Substitutions in a nanobody modelled against a Phascolarctobacterium glycosyltransferase

A lysine on a helix stands out among the largely hydrophobic residues at this site. The target is a family 2 glycosyltransferase from Phascolarctobacterium, possibly just one domain of it, and the binder is a nanobody of 123 residues. Every structure and every effect on binding described here is predicted by computation, not measured.

Target sequence: MNKEPLINIIVPVYNTEKYIRKCLDSIVNQTYRNLEIILVDDGSTDSSGDICDEYAHKDARIKVIHKENGGVSSARNAALDLCTPGGGTSLPLLTVMIG

Starting nanobody: QVQLQESGGGLVQAGGSLRVSCAASGRTDYIQAMAWFRQAPGKEREFLAAMYSFGGAVYGDSVRGRFTISRDYAKNSVDLQLDGLRPEDTAVYYCAAVTGYIEDYGVNIEPYWGQGTQVTVSS

A model of the two together, with the target as the first chain:
Amino acid sequence: MNKEPLINIIVPVYNTEKYIRKCLDSIVNQTYRNLEIILVDDGSTDSSGDICDEYAHKDARIKVIHKENGGVSSARNAALDLCTPGGGTSLPLLTVMIG
Amino acid sequence: QVQLQESGGGLVQAGGSLRVSCAASGRTDYIQAMAWFRQAPGKEREFLAAMYSFGGAVYGDSVRGRFTISRDYAKNSVDLQLDGLRPEDTAVYYCAAVTGYIEDYGVNIEPYWGQGTQVTVSS
């Protein structure tokens, strides 16, 4: 296969300022490079949302959604609405739980 | 490690149906999604459908309404029902899986591919 398919990574984020940098560093440094990374700040009250925005400015594969807190299922659903799994070669992904 | 084995391909006449199956073995508890792709000669690999571990399914635009993805929990397999087949559906059909887990606050992601099963639709 000459072209790797796009993998979507969905990361619900809620009040995880202590851990989120390590998590995001691990994602952006994956050896699999063809990623679409969707961070869903589920109404964080700490610096988690600002950290998400910081990473999105540094890596074009990262998109951030800021929403009111609604729990992990609502965060995942918001990210899925942004993903276009039927577009091209996407391999829909993974909800990574933080917090 | 995860191993994927596709089955159910073959030759069928236009308008017919086939069911392709993907069985997963190995460390399957970390699988977050399983998906079907196809690749026809001279074309790029095309996404068809995916089934998430949380139970949702999504479909590619070209096959919406004709193909149905389902999970067999007893066999730990993901099947794709191919209905209303046309000659342009002729391709190698590939199963894929993505594993993911968190260890020490780091994310570990790994994709896996099957070897493919040939589907040929005659006029």
């Amino acid at each position: 296969m000459n072209k790797e398919p796009l993998i979507n990574i969905i990361v619900p984020v809620y009040n995880t300022e202590k851990y989120i940098r390590k998590c995001l560093d691990s994602i952006v440094n994956q050896t699999y490079r063809n990623l679409e990374i969707i961070l869903v700040d589920d109404g964080s009250t700490d610096s988690s949302g600002d950290i998400c925005d910081e990473y999105a400015h540094k890596d074009a594969r990262i998109k951030v959604i800021h929403k009111e807190n609604g729990g992990v299922s609502s965060a995942r659903n918001a990210a899925l609405d942004l993903c276009t799994p039927g577009g091209g070669t996407s391999l829909p992904l993974l909800t990574v739980m933080i917090g | 490690q995860v191993q994927l084995q596709e089955s159910g391909g073959g030759l069928v006449q236009a308008g017919g149906s086939l069911r392709v199956s993907c069985a997963a073995s190995g460390r399957t508890d970390y699988i977050q999604a399983m998906a079907w792709f196809r690749q026809a000669p001279g074309k790029e690999r095309e996404f068809l459908a995916a089934m998430y571990s949380f139970g949702g399914a999504v479909y590619g635009d070209s096959v919406r309404g004709r193909f149905t993805i389902s999970r067999d929990y007893a066999k730990n397999s993901v099947d794709l029902q191919l209905d209303g087949l046309r000659p342009e559906d002729t391709a190698v059909y590939y199963c894929a899986a993505v594993t993911g887990y968190i260890e020490d606050y780091g994310v570990n992601i790994e994709p896996y591919w099957g070897q493919g099963t040939q589907v040929t639709v005659s006029s």

Numbering is sequential along each chain, not by an antibody scheme. Initially, the binder's CDR3 runs beside the target helix bearing Lys22 and Ser26, while its framework covers target Pro5. All substitutions are in the binder, and each variant is built from and compared with the current lead, the best design so far.

The first variant is p.Pro111Leu, in CDR3, where proline rests against target Ile7 and Tyr32. The modelled interface improves, and the substitution is kept. Leucine retains Tyr32 and exchanges Ile7 for Pro5, perhaps fitting this hydrophobic patch better, although binder Tyr105 loses its backbone hydrogen bond with target Cys23.

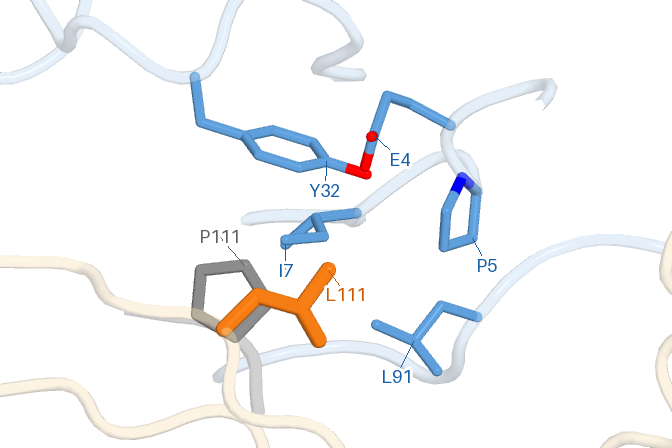
p.Pro111Leu near target Pro5, Ile7 and Tyr32, with the old side chain gray, the new one orange and target residues blue. Throughout, dashed lines are the polar contacts of just the one model drawn; a bond that most other predictions lack is treated as absent in the text.

Next, p.Asp104Gly, p.Ile109Met and p.Leu111Ile alter CDR3 together. The Asp104 backbone hydrogen-bonds to target Lys22, Ile109 contacts target Ile9, Gln30 and Leu94, and Leu111 meets target Pro5 and Tyr32. The variant ranks worse. Glycine loses Lys22, methionine shifts toward Ile7 and Tyr32, and Ile111 keeps leucine's partners. The lost bond may matter, but the effects cannot be separated.

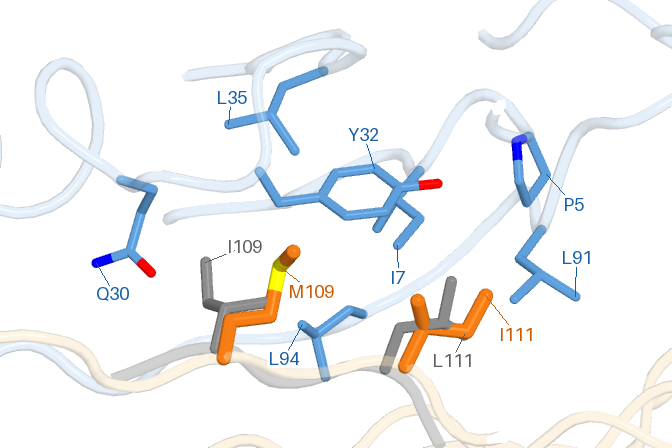
p.Ile109Met and p.Leu111Ile near target Pro5, Ile7, Gln30, Tyr32 and Leu94.

In CDR1, p.Gln32Leu replaces a glutamine lying against target Leu94. The modelled interface deteriorates. Leucine only grazes target Pro92 and Leu93, and the binder shifts, pulling its Phe54 from target Arg76 and Leu80. New CDR3 contacts apparently fail to compensate.

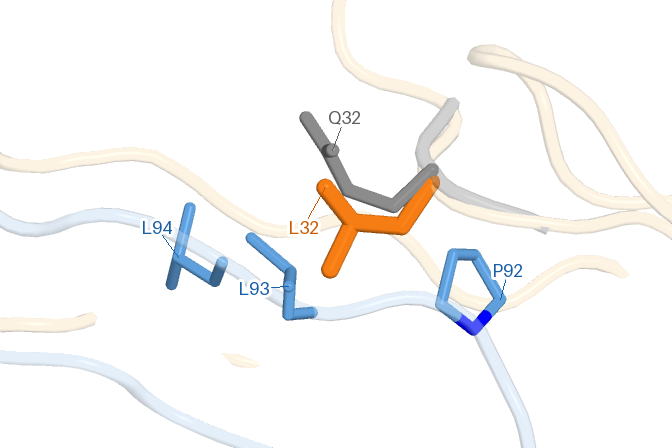
p.Gln32Leu near target Pro92, Leu93 and Leu94, with the earlier binder superimposed on the new pose.

A CDR2 variant combines p.Phe54Leu, p.Val58Ile and p.Tyr59Asn. Phe54 contacts target Arg76 and Leu80, Val58 brushes target Pro92, and Tyr59 has no stable partner. It scores below the current lead. Leu54 retains only Arg76, and the other two make no lasting contact. Reduced coverage is a possible cause.

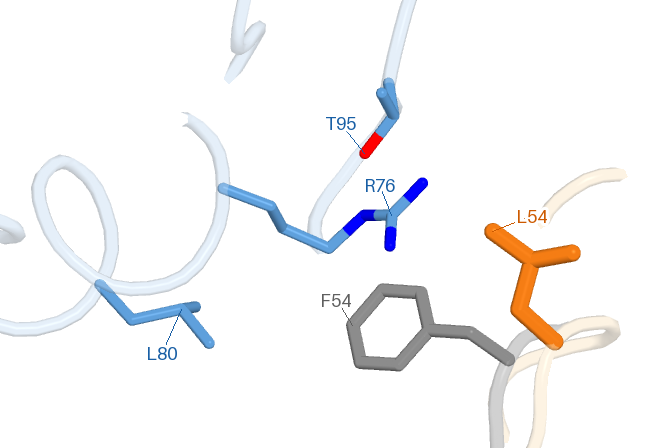
p.Phe54Leu near target Arg76, Leu80 and Thr95.

With p.Leu111Phe, an aromatic ring replaces the leucine beside target Pro5 and Tyr32. This variant ranks worse. Phenylalanine keeps both partners and adds target Ile7 and Leu94, so the contacts do not explain the decline; the ring may be too bulky.

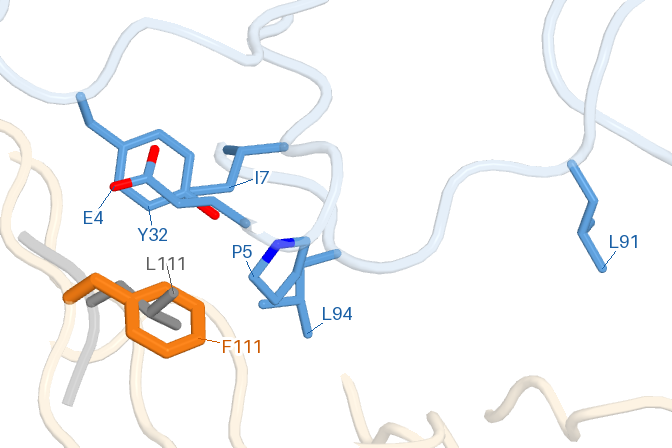
p.Leu111Phe near target Pro5, Ile7, Tyr32 and Leu94.

The CDR3 substitution p.Tyr105Asp removes a ring lying against target Tyr19 and Lys22. The ranking is essentially unchanged, and the current lead stays. Aspartate contacts only Lys22, whose opposite charge may offset the lost aromatic packing.

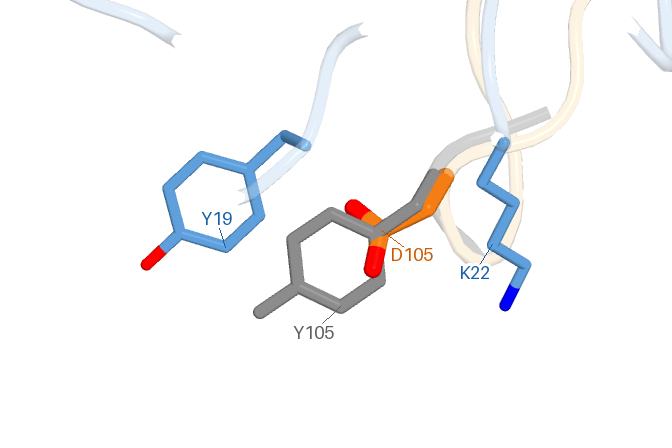
p.Tyr105Asp near target Tyr19 and Lys22.

Another variant spans the CDRs with p.Gln32Asn, p.Phe54Tyr and p.Gly100Leu. Gln32 contacts target Leu94, which Gly100 just skims, and Phe54 meets target Arg76 and Leu80. It scores about level and is not retained. Asn32 and Tyr54 disengage, while Leu100 reaches target Val96. Binder Asp104 gains a salt bridge to target Lys22 and binder Tyr105 regains its Cys23 bond, so gains and losses may cancel.

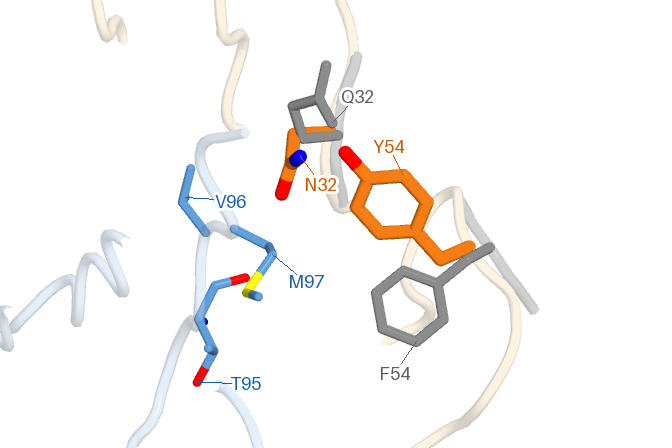
p.Phe54Tyr and p.Gln32Asn near target Thr95, Val96 and Met97, with the earlier binder superimposed on the new pose.

In CDR3, p.Gly106Thr adds a side chain where glycine scarcely reaches target Ser26. The variant ranks better and becomes the current lead. Threonine sits against Ser26, and the Asp104 salt bridge and Tyr105 backbone bond to the target helix both form. A beta-branched residue may steady the loop where glycine leaves it flexible.

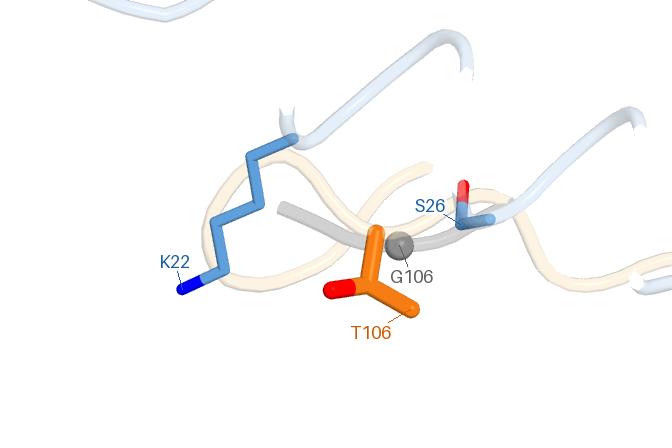
p.Gly106Thr near target Lys22 and Ser26.

The next combination is p.Gly100Leu, p.Tyr105Asn and p.Leu111Gln. Gly100 now grazes target Val96, Tyr105 lies against target Tyr19 and Lys22, and Leu111 contacts target Pro5 and Tyr32. The modelled interface deteriorates. Leu100 reaches Ile9 and Leu94, and Asn105 gives up Lys22 but bonds to the target Gly99 backbone. Gln111 loses Pro5, and the binder shifts, breaking framework contacts with the target's N-terminus. Polarity at 111 is a plausible but unisolated cause.

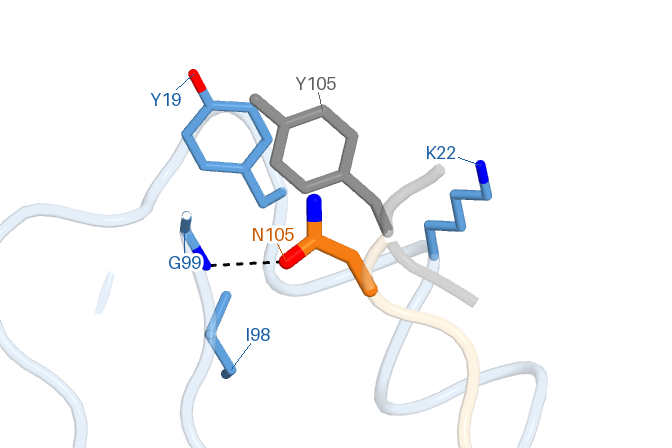
p.Tyr105Asn near target Tyr19, Lys22, Ile98 and Gly99.

Together, p.Ala33Met, p.Phe54Tyr and p.Tyr101Asp change a residue in each CDR. Ala33 brushes target Leu94 and Thr95, Phe54 now contacts target Arg76, Thr95 and Met97, and Tyr101 has no stable partner. The variant scores below the current lead. Methionine finds Leu91 and Pro92, Asp101 stays unengaged, and Tyr54 again loses contact, which may contribute.

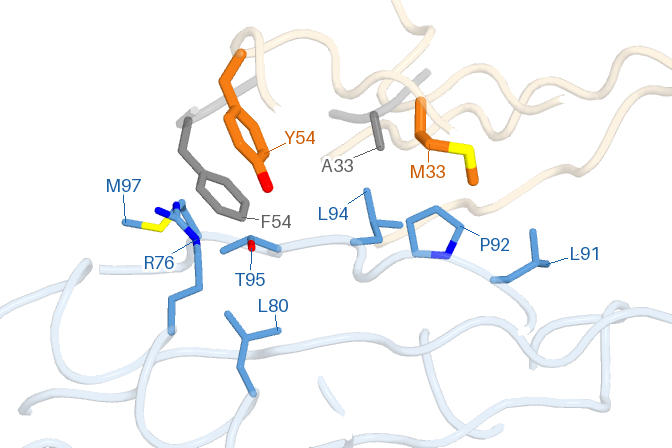
p.Phe54Tyr and p.Ala33Met near target Arg76, Leu91, Pro92, Thr95 and Met97.

The substitution p.Tyr105Phe removes the hydroxyl from the ring beside target Tyr19 and Lys22. The ranking holds steady, as does the current lead. Both contacts and the backbone bond with target Cys23 persist, suggesting that the hydroxyl contributes little.

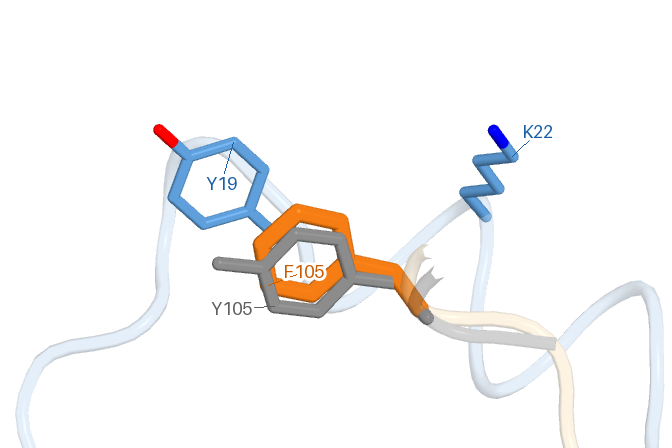
p.Tyr105Phe near target Tyr19 and Lys22.

With p.Leu111Tyr, the leucine contacting target Pro5 and Tyr32 gives way to a polar aromatic residue. The result ranks worse. Tyrosine exchanges Pro5 for target Leu91, and binder Gln39 loses a hydrogen bond to target Asn2. As with phenylalanine, a ring seems ill suited to this space.

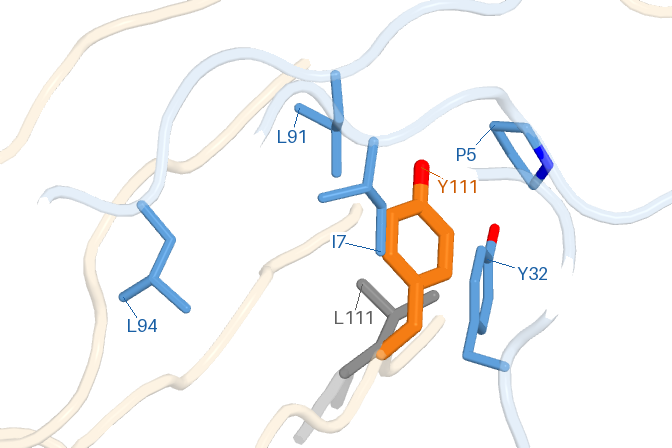
p.Leu111Tyr near target Pro5, Tyr32 and Leu91.

In CDR3, p.Val107Ser replaces a valine whose side chain contacts target Ile27 and Ile98 and whose backbone hydrogen-bonds to target Ser26 and Gln30. The modelled interface deteriorates sharply. Serine holds none of these contacts, the binder shifts, and the Lys22 salt bridge and framework hydrogen bonds break. Valine's hydrophobic side chain probably anchors the loop.

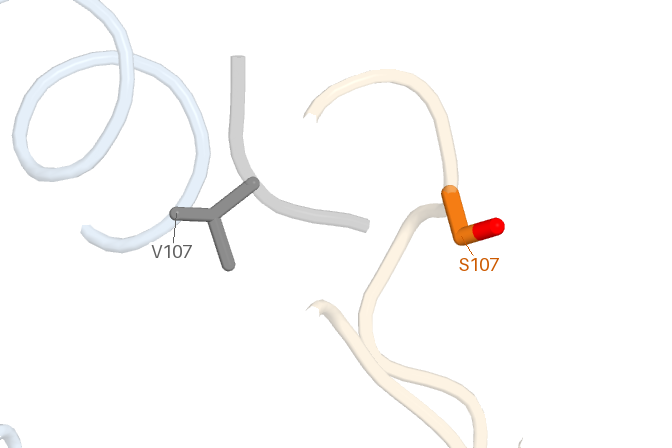
p.Val107Ser, with the earlier binder superimposed on the new pose.

At the same position, p.Val107Tyr enlarges the side chain facing target Ile27 and Ile98. It scores below the current lead. Tyrosine preserves the backbone bonds and contacts target Ile9, Ile27 and Val96, but binder Arg45 loses its bond to the target Lys3 backbone. The site appears to prefer a compact hydrophobic group.

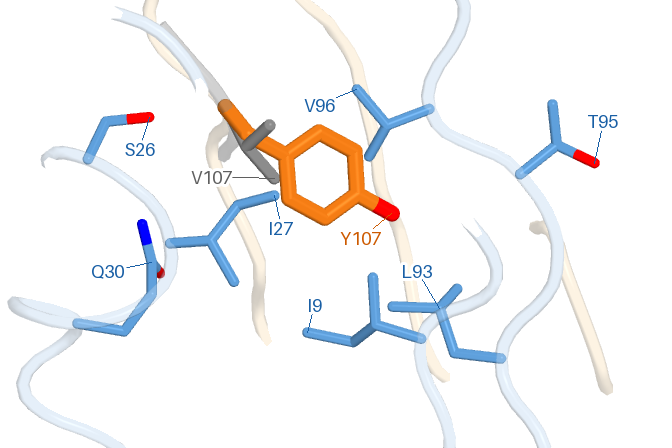
p.Val107Tyr near target Ile9, Ser26, Ile27, Gln30 and Val96.

In CDR1, p.Gln32Arg replaces the glutamine, which now lies against target Val96. The modelled interface is comparable, and the substitution is not kept. Arginine makes no lasting contact, so glutamine's contact seems dispensable; leucine's earlier penalty may reflect the shifted pose.

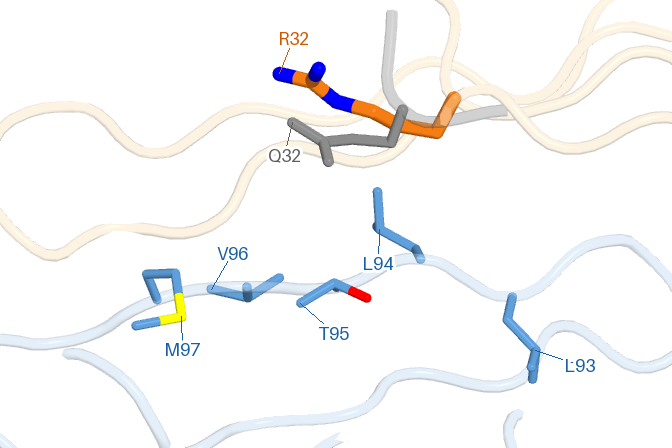
p.Gln32Arg near target Leu94, Thr95 and Val96.

With p.Thr106Ile, the threonine against target Ser26 becomes fully hydrophobic. The variant scores on a par with the current lead, which stands. Isoleucine keeps Ser26 and adds target Lys22. The shared branched shape probably matters more than the hydroxyl.

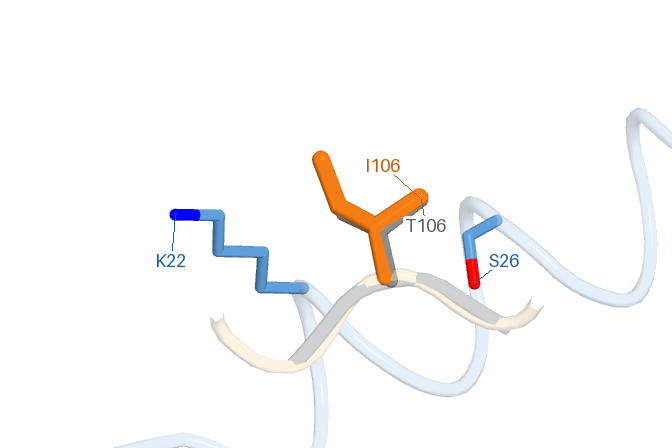
p.Thr106Ile near target Lys22 and Ser26.

A further CDR3 variant joins p.Gly100Leu, p.Tyr105Trp and p.Asn108Thr. Gly100 grazes target Val96, Tyr105 contacts target Tyr19 and Lys22, and Asn108 brushes target Gln30. The modelled interface improves, and all three are kept. Leucine settles against Val96, while tryptophan leaves Lys22 to span target Tyr19, Ile98 and Gly99, retaining the Cys23 bond. Thr108 remains peripheral. Broader hydrophobic coverage may explain the gain, but no substitution can be credited alone.

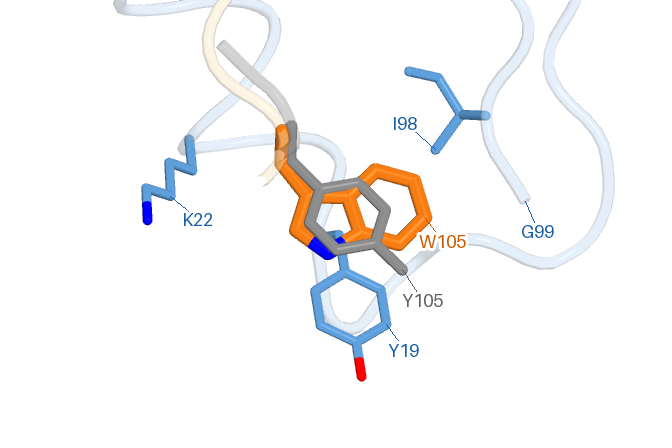
p.Tyr105Trp near target Tyr19, Lys22, Ile98 and Gly99.

This variant is the best overall, carrying p.Gly100Leu, p.Tyr105Trp, p.Gly106Thr, p.Asn108Thr and p.Pro111Leu. It ranks far better than the starting nanobody, and its interface is predicted with confidence.

Final nanobody: QVQLQESGGGLVQAGGSLRVSCAASGRTDYIQAMAWFRQAPGKEREFLAAMYSFGGAVYGDSVRGRFTISRDYAKNSVDLQLDGLRPEDTAVYYCAAVTLYIEDWTVTIELYWGQGTQVTVSS

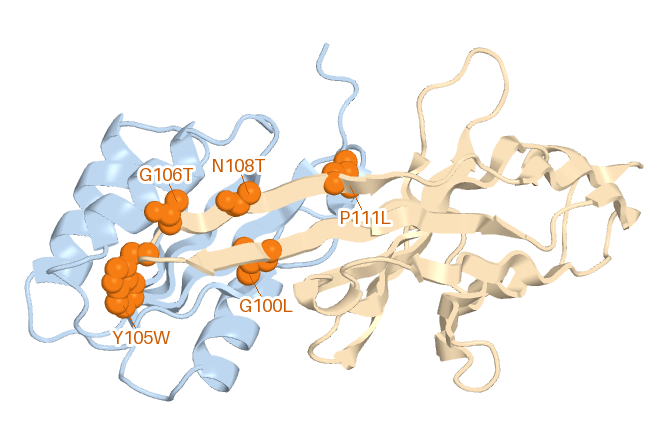
The final complex, with the target pale blue, the binder pale orange and side chains that differ from the start shown as orange spheres.

The predictions favor a binder whose CDR3 is held to target Lys22, Cys23, Ser26 and Gln30 by backbone hydrogen bonds and a salt bridge from Asp104. They favor a compact hydrophobic anchor at binder position 107 against target Ile27, a beta-branched residue at 106, and leucine at 111 against target Pro5 and Tyr32. Binder Ile109, facing target Ile9 and Leu94, and Phe54, facing target Arg76, are reasonable to retain, although neither is varied alone. Position 105 tolerates several side chains, with tryptophan favored as part of a combination with Leu100 and Thr108. The predictions disfavor serine or tyrosine at 107, aromatic rings at 111 and leucine at 32.